A methionine, with its long, flexible, sulfur-bearing side chain, lay at one of the helical surfaces of the target, a flavin reductase from Micromonospora. Proline, leucine and valines accompanied it, along with polar and charged residues and a loop near the end of the chain. The binder was a 64-residue miniprotein with two helices.

Target sequence: MSSGPVEHVASRPTWRCRACGTAWPCSPAKLRLLAEYRENLPNLMVYLVTLREEAAEQLAGLGGSEPPTDLHRRFTDWVPARPR

Starting binder: MSEEEEIEDEIIEALEEHFEKYFKERRRAAKSREDESEGSEEEEERKMRRLMIKVLREAMDFLQ

This is the structural model for those sequences.
Amino acid sequence: MSSGPVEHVASRPTWRCRACGTAWPCSPAKLRLLAEYRENLPNLMVYLVTLREEAAEQLAGLGGSEPPTDLHRRFTDWVPARPR
Amino acid sequence: MSEEEEIEDEIIEALEEHFEKYFKERRRAAKSREDESEGSEEEEERKMRRLMIKVLREAMDFLQ
Repeated sequence: MSSGPVEHVASRPTWRCRACGTAWPCSPAKLRLLAEYRENLPNLMVYLVTLREEAAEQLAGLGGSEPPTDLHRRFTDWVPARPR
Repeated sequence: MSEEEEIEDEIIEALEEHFEKYFKERRRAAKSREDESEGSEEEEERKMRRLMIKVLREAMDFLQ
């Protein structure tokens, strides 16, 4: 078991969190992104949609027959509505 | 200057910033593979264009 913390970033090409091993973005990664982009949610959306398309291509290359059908929910649906 | 205009400018700047980074990574990957032909390069450009349109649509929808 590692004794040091690892950042919650996506590992390519599997798109699992390097710290948790779960599907990225994990809960800690989501919280970090929301904090980092708290005044620039449009930029976060651009970033996440770009990552989603990268993940879709990479995951399709790995699985052969595994469709990436939940990526829009996984990458973008958790972002809160723009505050106004 | 209106808030809507500033938000649109932020989206445009974000598109330019993220796509520049993304294009660099895609071009580097394409070159390290086998450079086949102009057809491969055209396909990559079409993919990037479709990505930009998709990202723009979704970011604009988010702002509504």

Every structure and outcome described here came from computation, and no affinity was measured. Each mutant was made from the best design so far, called the incumbent, and judged against it. Substitutions always refer to the binder. The starting design, which could not be placed on the target with confidence, was the first incumbent.

The first mutant, A14L+L15V, left predicted binding unchanged. It enlarged one nonpolar side chain in helix 1 and shortened its neighbour. Neither the mutant nor the incumbent had a reliable position on the target, so there were no contacts to compare. The pair was not carried forward.

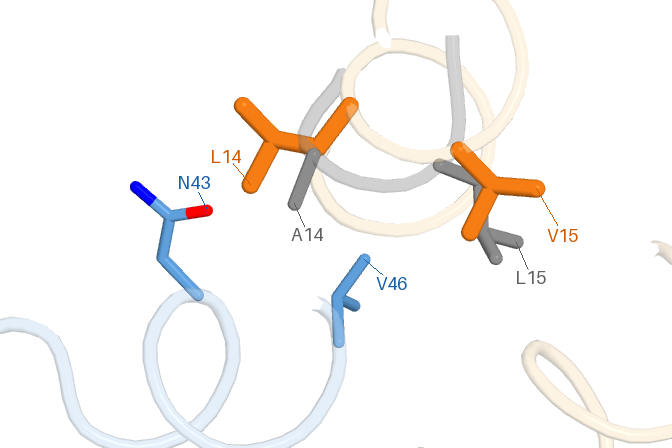
A14L+L15V near target N43 and V46, with old side chains in gray, new ones in orange and target residues in blue. Only one of the repeated predictions is pictured each time, with dashes for its possible hydrogen bonds; some don't hold up in repeat predictions, and the text doesn't count them.

F62E, near the end of helix 2, was predicted to be tolerated. Replacing an aromatic ring with a carboxylate would usually be costly in a buried nonpolar contact, but the binder's placement was uncertain both before and after. There may simply have been no settled interface to lose. The incumbent kept F62.

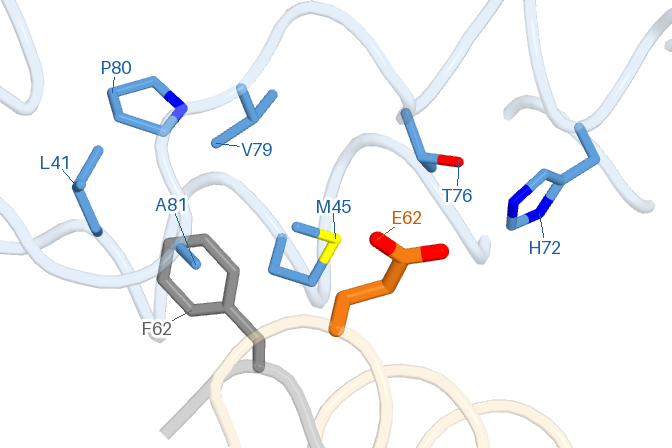
F62E with target L41, M45, H72, T76 and the loop residues V79, P80 and A81.

With R26E, predicted binding was again unchanged. This substitution reversed a charge in helix 1, yet the way the two chains met remained unresolved, and the result said little about which charge the target preferred there. R26 stayed.

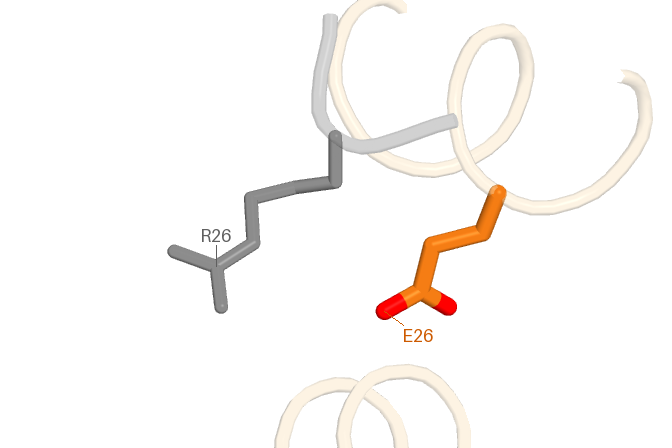
R26E, with the old binder laid onto the new pose and no target residue near enough to be drawn.

H18A reduced predicted binding. Alanine removed an imidazole ring from helix 1, and with it a flat packing surface and the capacity for side-chain hydrogen bonds. Either could have mattered, but without a trustworthy arrangement for either design, no particular contact could explain the loss. The histidine was retained.

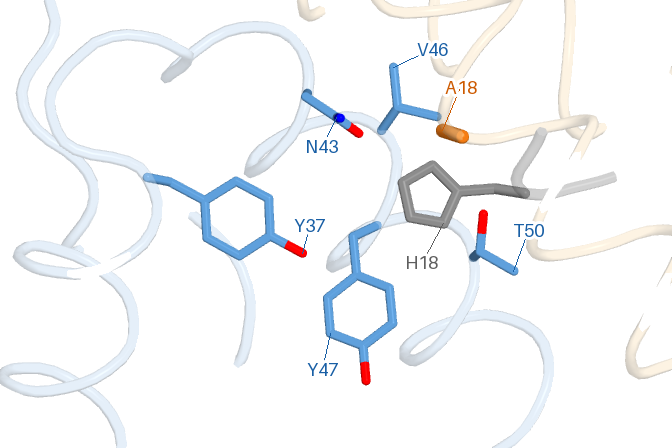
H18A beside target Y37, N43, V46, Y47 and T50.

L63N made no appreciable difference to predicted binding. The binder's next-to-last residue went from a nonpolar leucine to a polar amide of similar size, and the complex remained poorly defined. The starting design was still the incumbent.

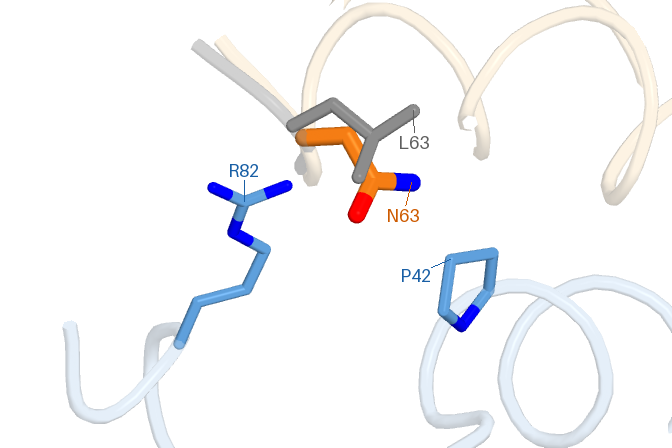
L63N shown with target P42 and R82.

K54L+L63F, both in helix 2, improved the modelled interface. The binder now took up a definite position, with its L54 against target E53 and its F63 among target L41, P42, M45 and A81. Those latter residues formed a nonpolar patch where helix and loop came together, a plausible seat for a broad aromatic ring. Leucine, for its part, could rest against the hydrocarbon portion of the glutamate. Because the substitutions arrived together, this mutant alone could not divide the credit. Both passed into the new incumbent.

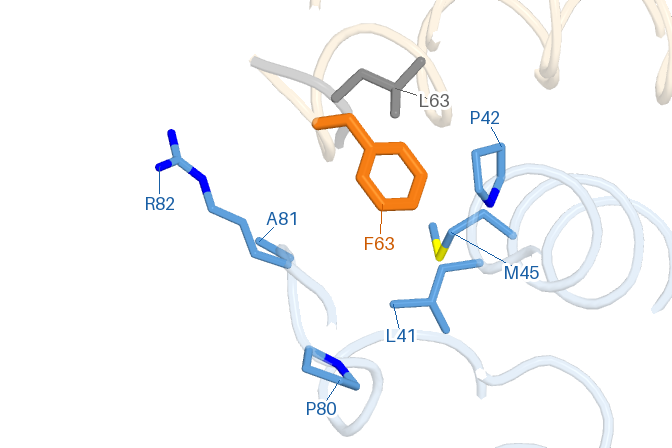
L63F among target L41, P42, M45, P80, A81 and R82.

Predicted binding was unchanged by E3P. Neither glutamate nor proline made a lasting contact with the target from this position at the start of helix 1. Proline disrupts the middle of a helix but is often accommodated in the first turn, which may explain why it cost nothing. It was not adopted.

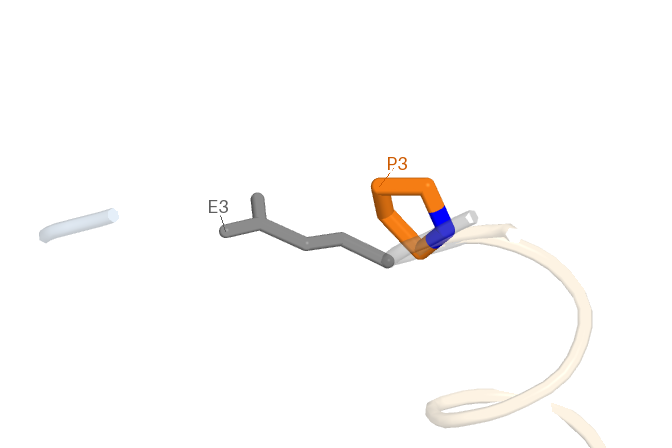
E3P, with no target residue within drawing range.

A59V was predicted to be advantageous. In helix 2, the binder's alanine had only grazed target V46, whereas valine sat against both V46 and M45. The added methyl groups probably filled space over this nonpolar surface, extending the contact made by binder F63 one helical turn away. Valine is less favorable to a helix than alanine, so the better packing apparently outweighed that cost. This mutant became the incumbent.

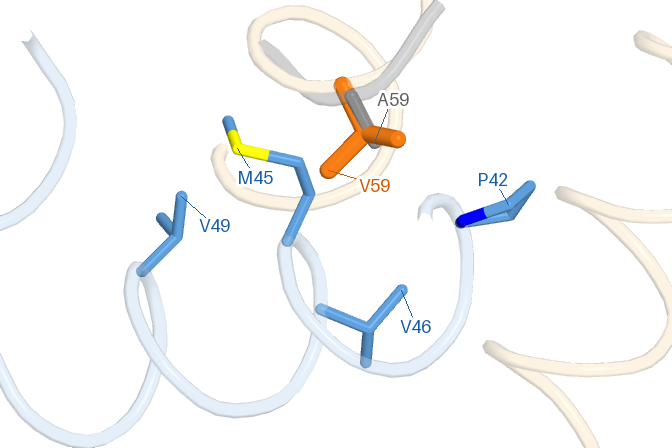
A59V facing target P42, M45, V46 and V49.

The helix 1 pair L15A+E25R left predicted binding where it was. Binder residue 15 only brushed target V46, whether as leucine or alanine, and residue 25 had no consistent partner on the target with either charge. Both positions seemed to contribute little to the interface, and neither substitution was kept.

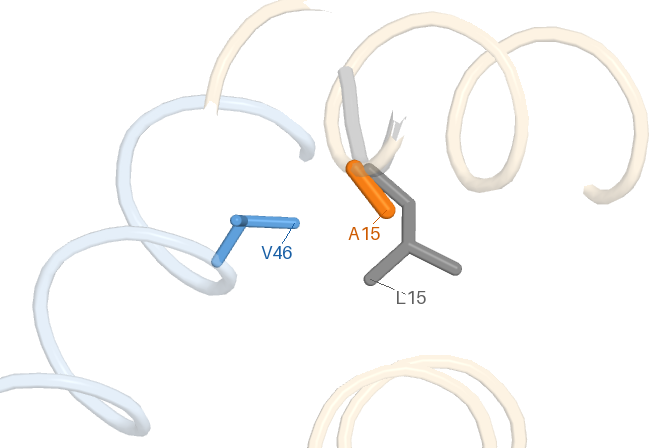
L15A next to target V46.

With A14S+F62W, the modelled interface deteriorated. Binder residue 14 lay against target N43 both as alanine and as serine. Binder F62 had touched target M45, V79, P80 and A81; the larger tryptophan kept M45 and V79 but exchanged P80 and A81 for L41 and P42. Elsewhere, binder E10, H18 and F63 lost their respective contacts with target P42, T50 and L41. The new hydroxyl, the bulkier ring or both could have unsettled the fit, and the incumbent stood.

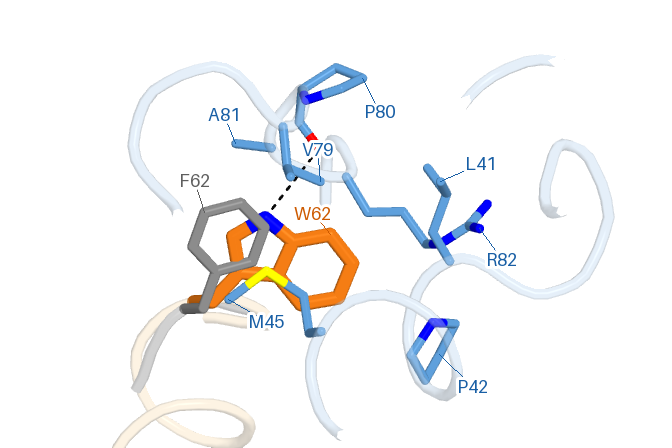
F62W in the A14S+F62W mutant, with target L41, P42, M45 and V79 through R82.

F62W on its own also reduced predicted binding. Tryptophan preserved the phenylalanine's contacts with target M45, V79, P80 and A81, reached L41 and P42 as well, and formed a hydrogen bond to the backbone of P80. Binder Y22 also met target T50. However, binder F63 lost touch with target L41 and M45, suggesting that the adjacent rings competed for the same patch. A wider reach for one residue had not made a better interface overall, and the mutant was set aside.

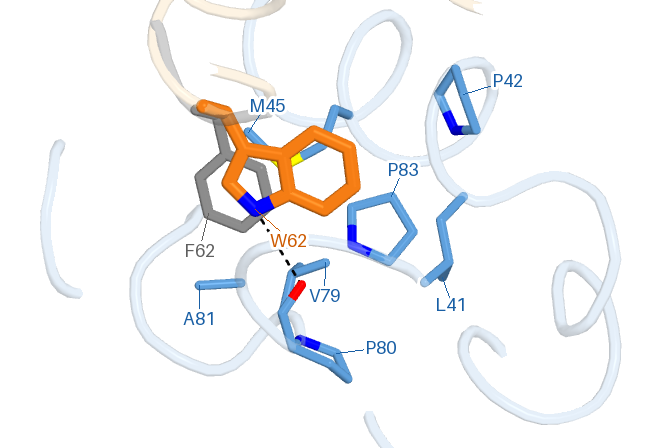
F62W alone, surrounded by target L41, P42, M45, V79, P80, A81 and P83.

F19V+F62W improved predicted binding. In helix 1, F19 had made only glancing contact with target T50, while the smaller valine settled against it. Binder W62 lay against target L41, P42, M45 and A81, without the phenylalanine's contacts to V79 and P80. Binder H18 left target T50 and gained a hydrogen bond to N43, and binder Y22 came against target T50 and E54. The contacts of binder E10 with target P42 and binder F63 with target L41 were lost.

Since F62W alone had been damaging in the same incumbent, F19V made the difference, perhaps by letting helix 1 sit more comfortably along the target. Whether valine would have helped without the tryptophan was not tested. Both substitutions were carried forward.

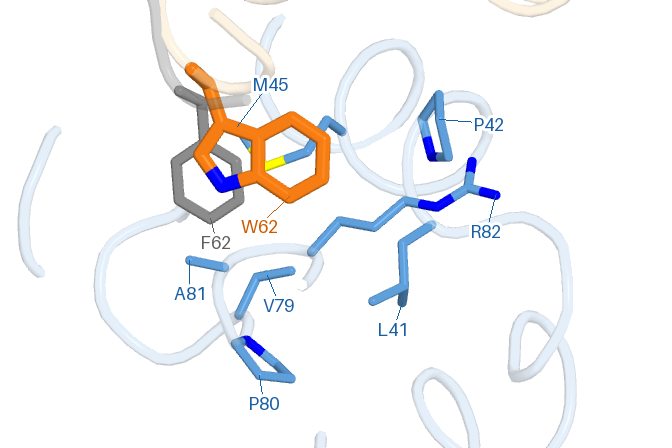
F62W in the F19V+F62W mutant, with target L41, P42, M45 and V79 through R82.

L54K, which restored the original lysine in helix 2, was predicted to be tolerated. Like leucine, lysine lay against target E53, and it added a salt bridge to that residue. It also brought a positive charge close to target R52, while binder E58 lost a hydrogen bond to target H72 and binder W62 lost contact with target P42. These effects may have roughly cancelled. The reversion suggested that L63F had supplied most of the earlier gain from K54L+L63F, although the binder had changed in the meantime. The incumbent kept L54.

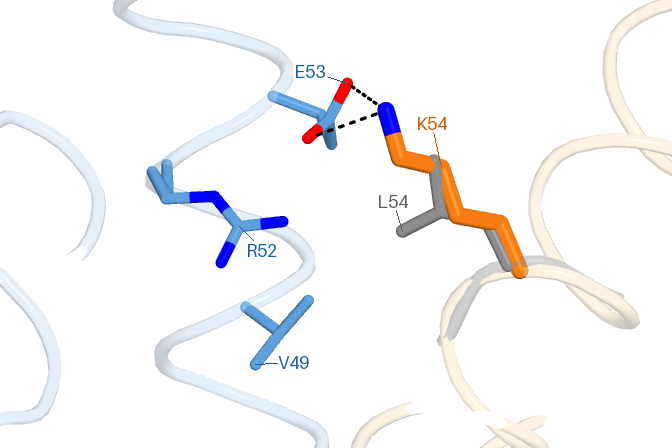
L54K opposite target V49, R52 and E53.

The modelled interface improved with I7L. Both isomers touched target P42 from early in helix 1, so the local contacts did not explain the gain. The visible difference was at binder W62, which left target L41 and P42, met T76 and D77, and formed a hydrogen bond to the backbone of V79. The different branching of leucine may have allowed a small adjustment that moved the indole toward the loop and away from the patch occupied by binder F63. The mutant replaced the incumbent.

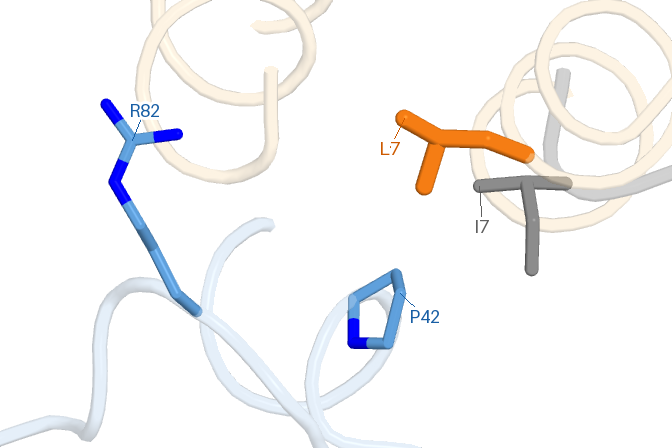
I7L alongside target P42 and R82.

A14S sharply reduced predicted binding. The binder's alanine had fitted against target N43 and V46. Serine kept the V46 contact and formed its own hydrogen bond to N43, but the bond from binder E17 to N43 disappeared. Binder W62 also lost target T76 and D77 and returned to L41, while binder L15 gained contact with target V46. A hydroxyl in this close-fitting spot probably paid a price for shedding water and disturbed the polar arrangement around target N43. A14 was retained.

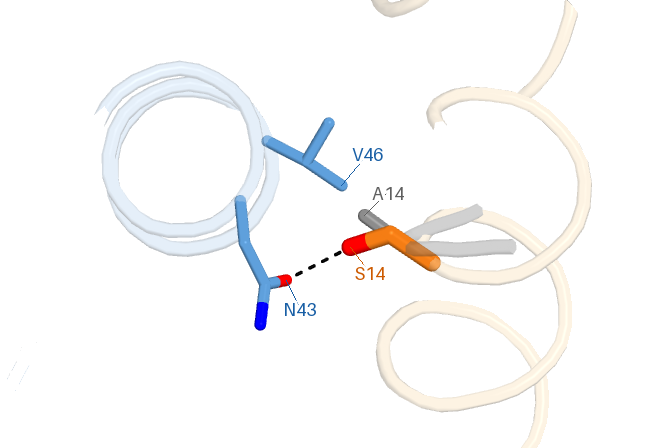
A14S with target N43 and V46.

H18N was predicted to be strongly damaging. Asparagine had the same partners as histidine, forming a hydrogen bond to target N43 and touching V46 and Y47, so those contacts alone did not account for the size of the loss. Elsewhere, binder E17 lost its hydrogen bond to target N43, and binder V19 parted from target T50. Binder W62 exchanged target D77 for packing against V79 and P80, and binder L15 met target V46. Together with H18A, this suggested that the size and shape of the ring helped to position helix 1 in a way that neither a methyl group nor a small amide could. The incumbent kept H18.

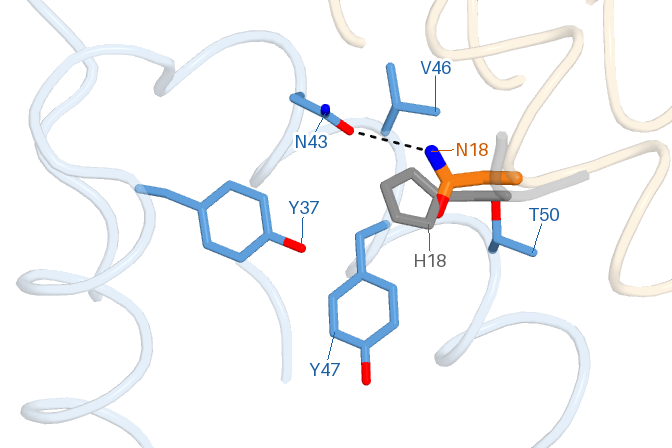
H18N amid target Y37, N43, V46, Y47 and T50.

The best design overall was the incumbent established by I7L, which carried I7L+F19V+K54L+A59V+F62W+L63F relative to the start. Its predicted binding was greatly improved, and its interface was modelled with confidence.

Final binder: MSEEEELEDEIIEALEEHVEKYFKERRRAAKSREDESEGSEEEEERKMRRLMILVLREVMDWFQ

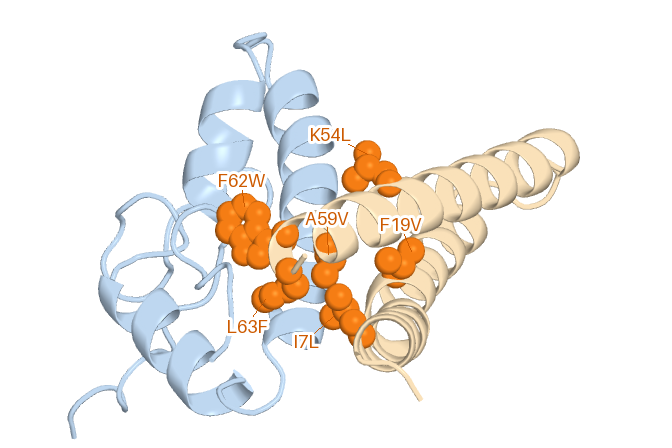
The whole final complex, with the target in pale blue, the binder in pale orange and the side chains that differ from the start as orange spheres.

The predictions favored a binder that covered the nonpolar surface around target M45 with closely fitted side chains. On helix 2, that meant an aromatic F63 over target L41, P42, M45 and A81, and a compact V59 against target P42, M45 and V46. Binder W62 linked target M45 to the nearby loop, but was favored only in the company of the smaller V19, which met target T50. On helix 1, the predictions also preferred leucine to isoleucine at position 7 beside target P42, a small nonpolar alanine at 14 against target N43 and V46, and histidine at 18 across target N43, V46 and Y47.

Other contacts completed the model, though their individual worth was not established. Binder E17 formed a hydrogen bond to target N43, binder Y22, L51 and V55 extended the packing along the target helix, and binder R26 and E58 formed salt bridges with target E57 and R52, respectively. The substitutions tried at binder positions 3, 15 and 25, and the return to lysine at 54, mattered little. What the predictions argued against was a hydroxyl at 14, loss of the ring at 18, and tryptophan at 62 while a bulky phenylalanine remained at 19.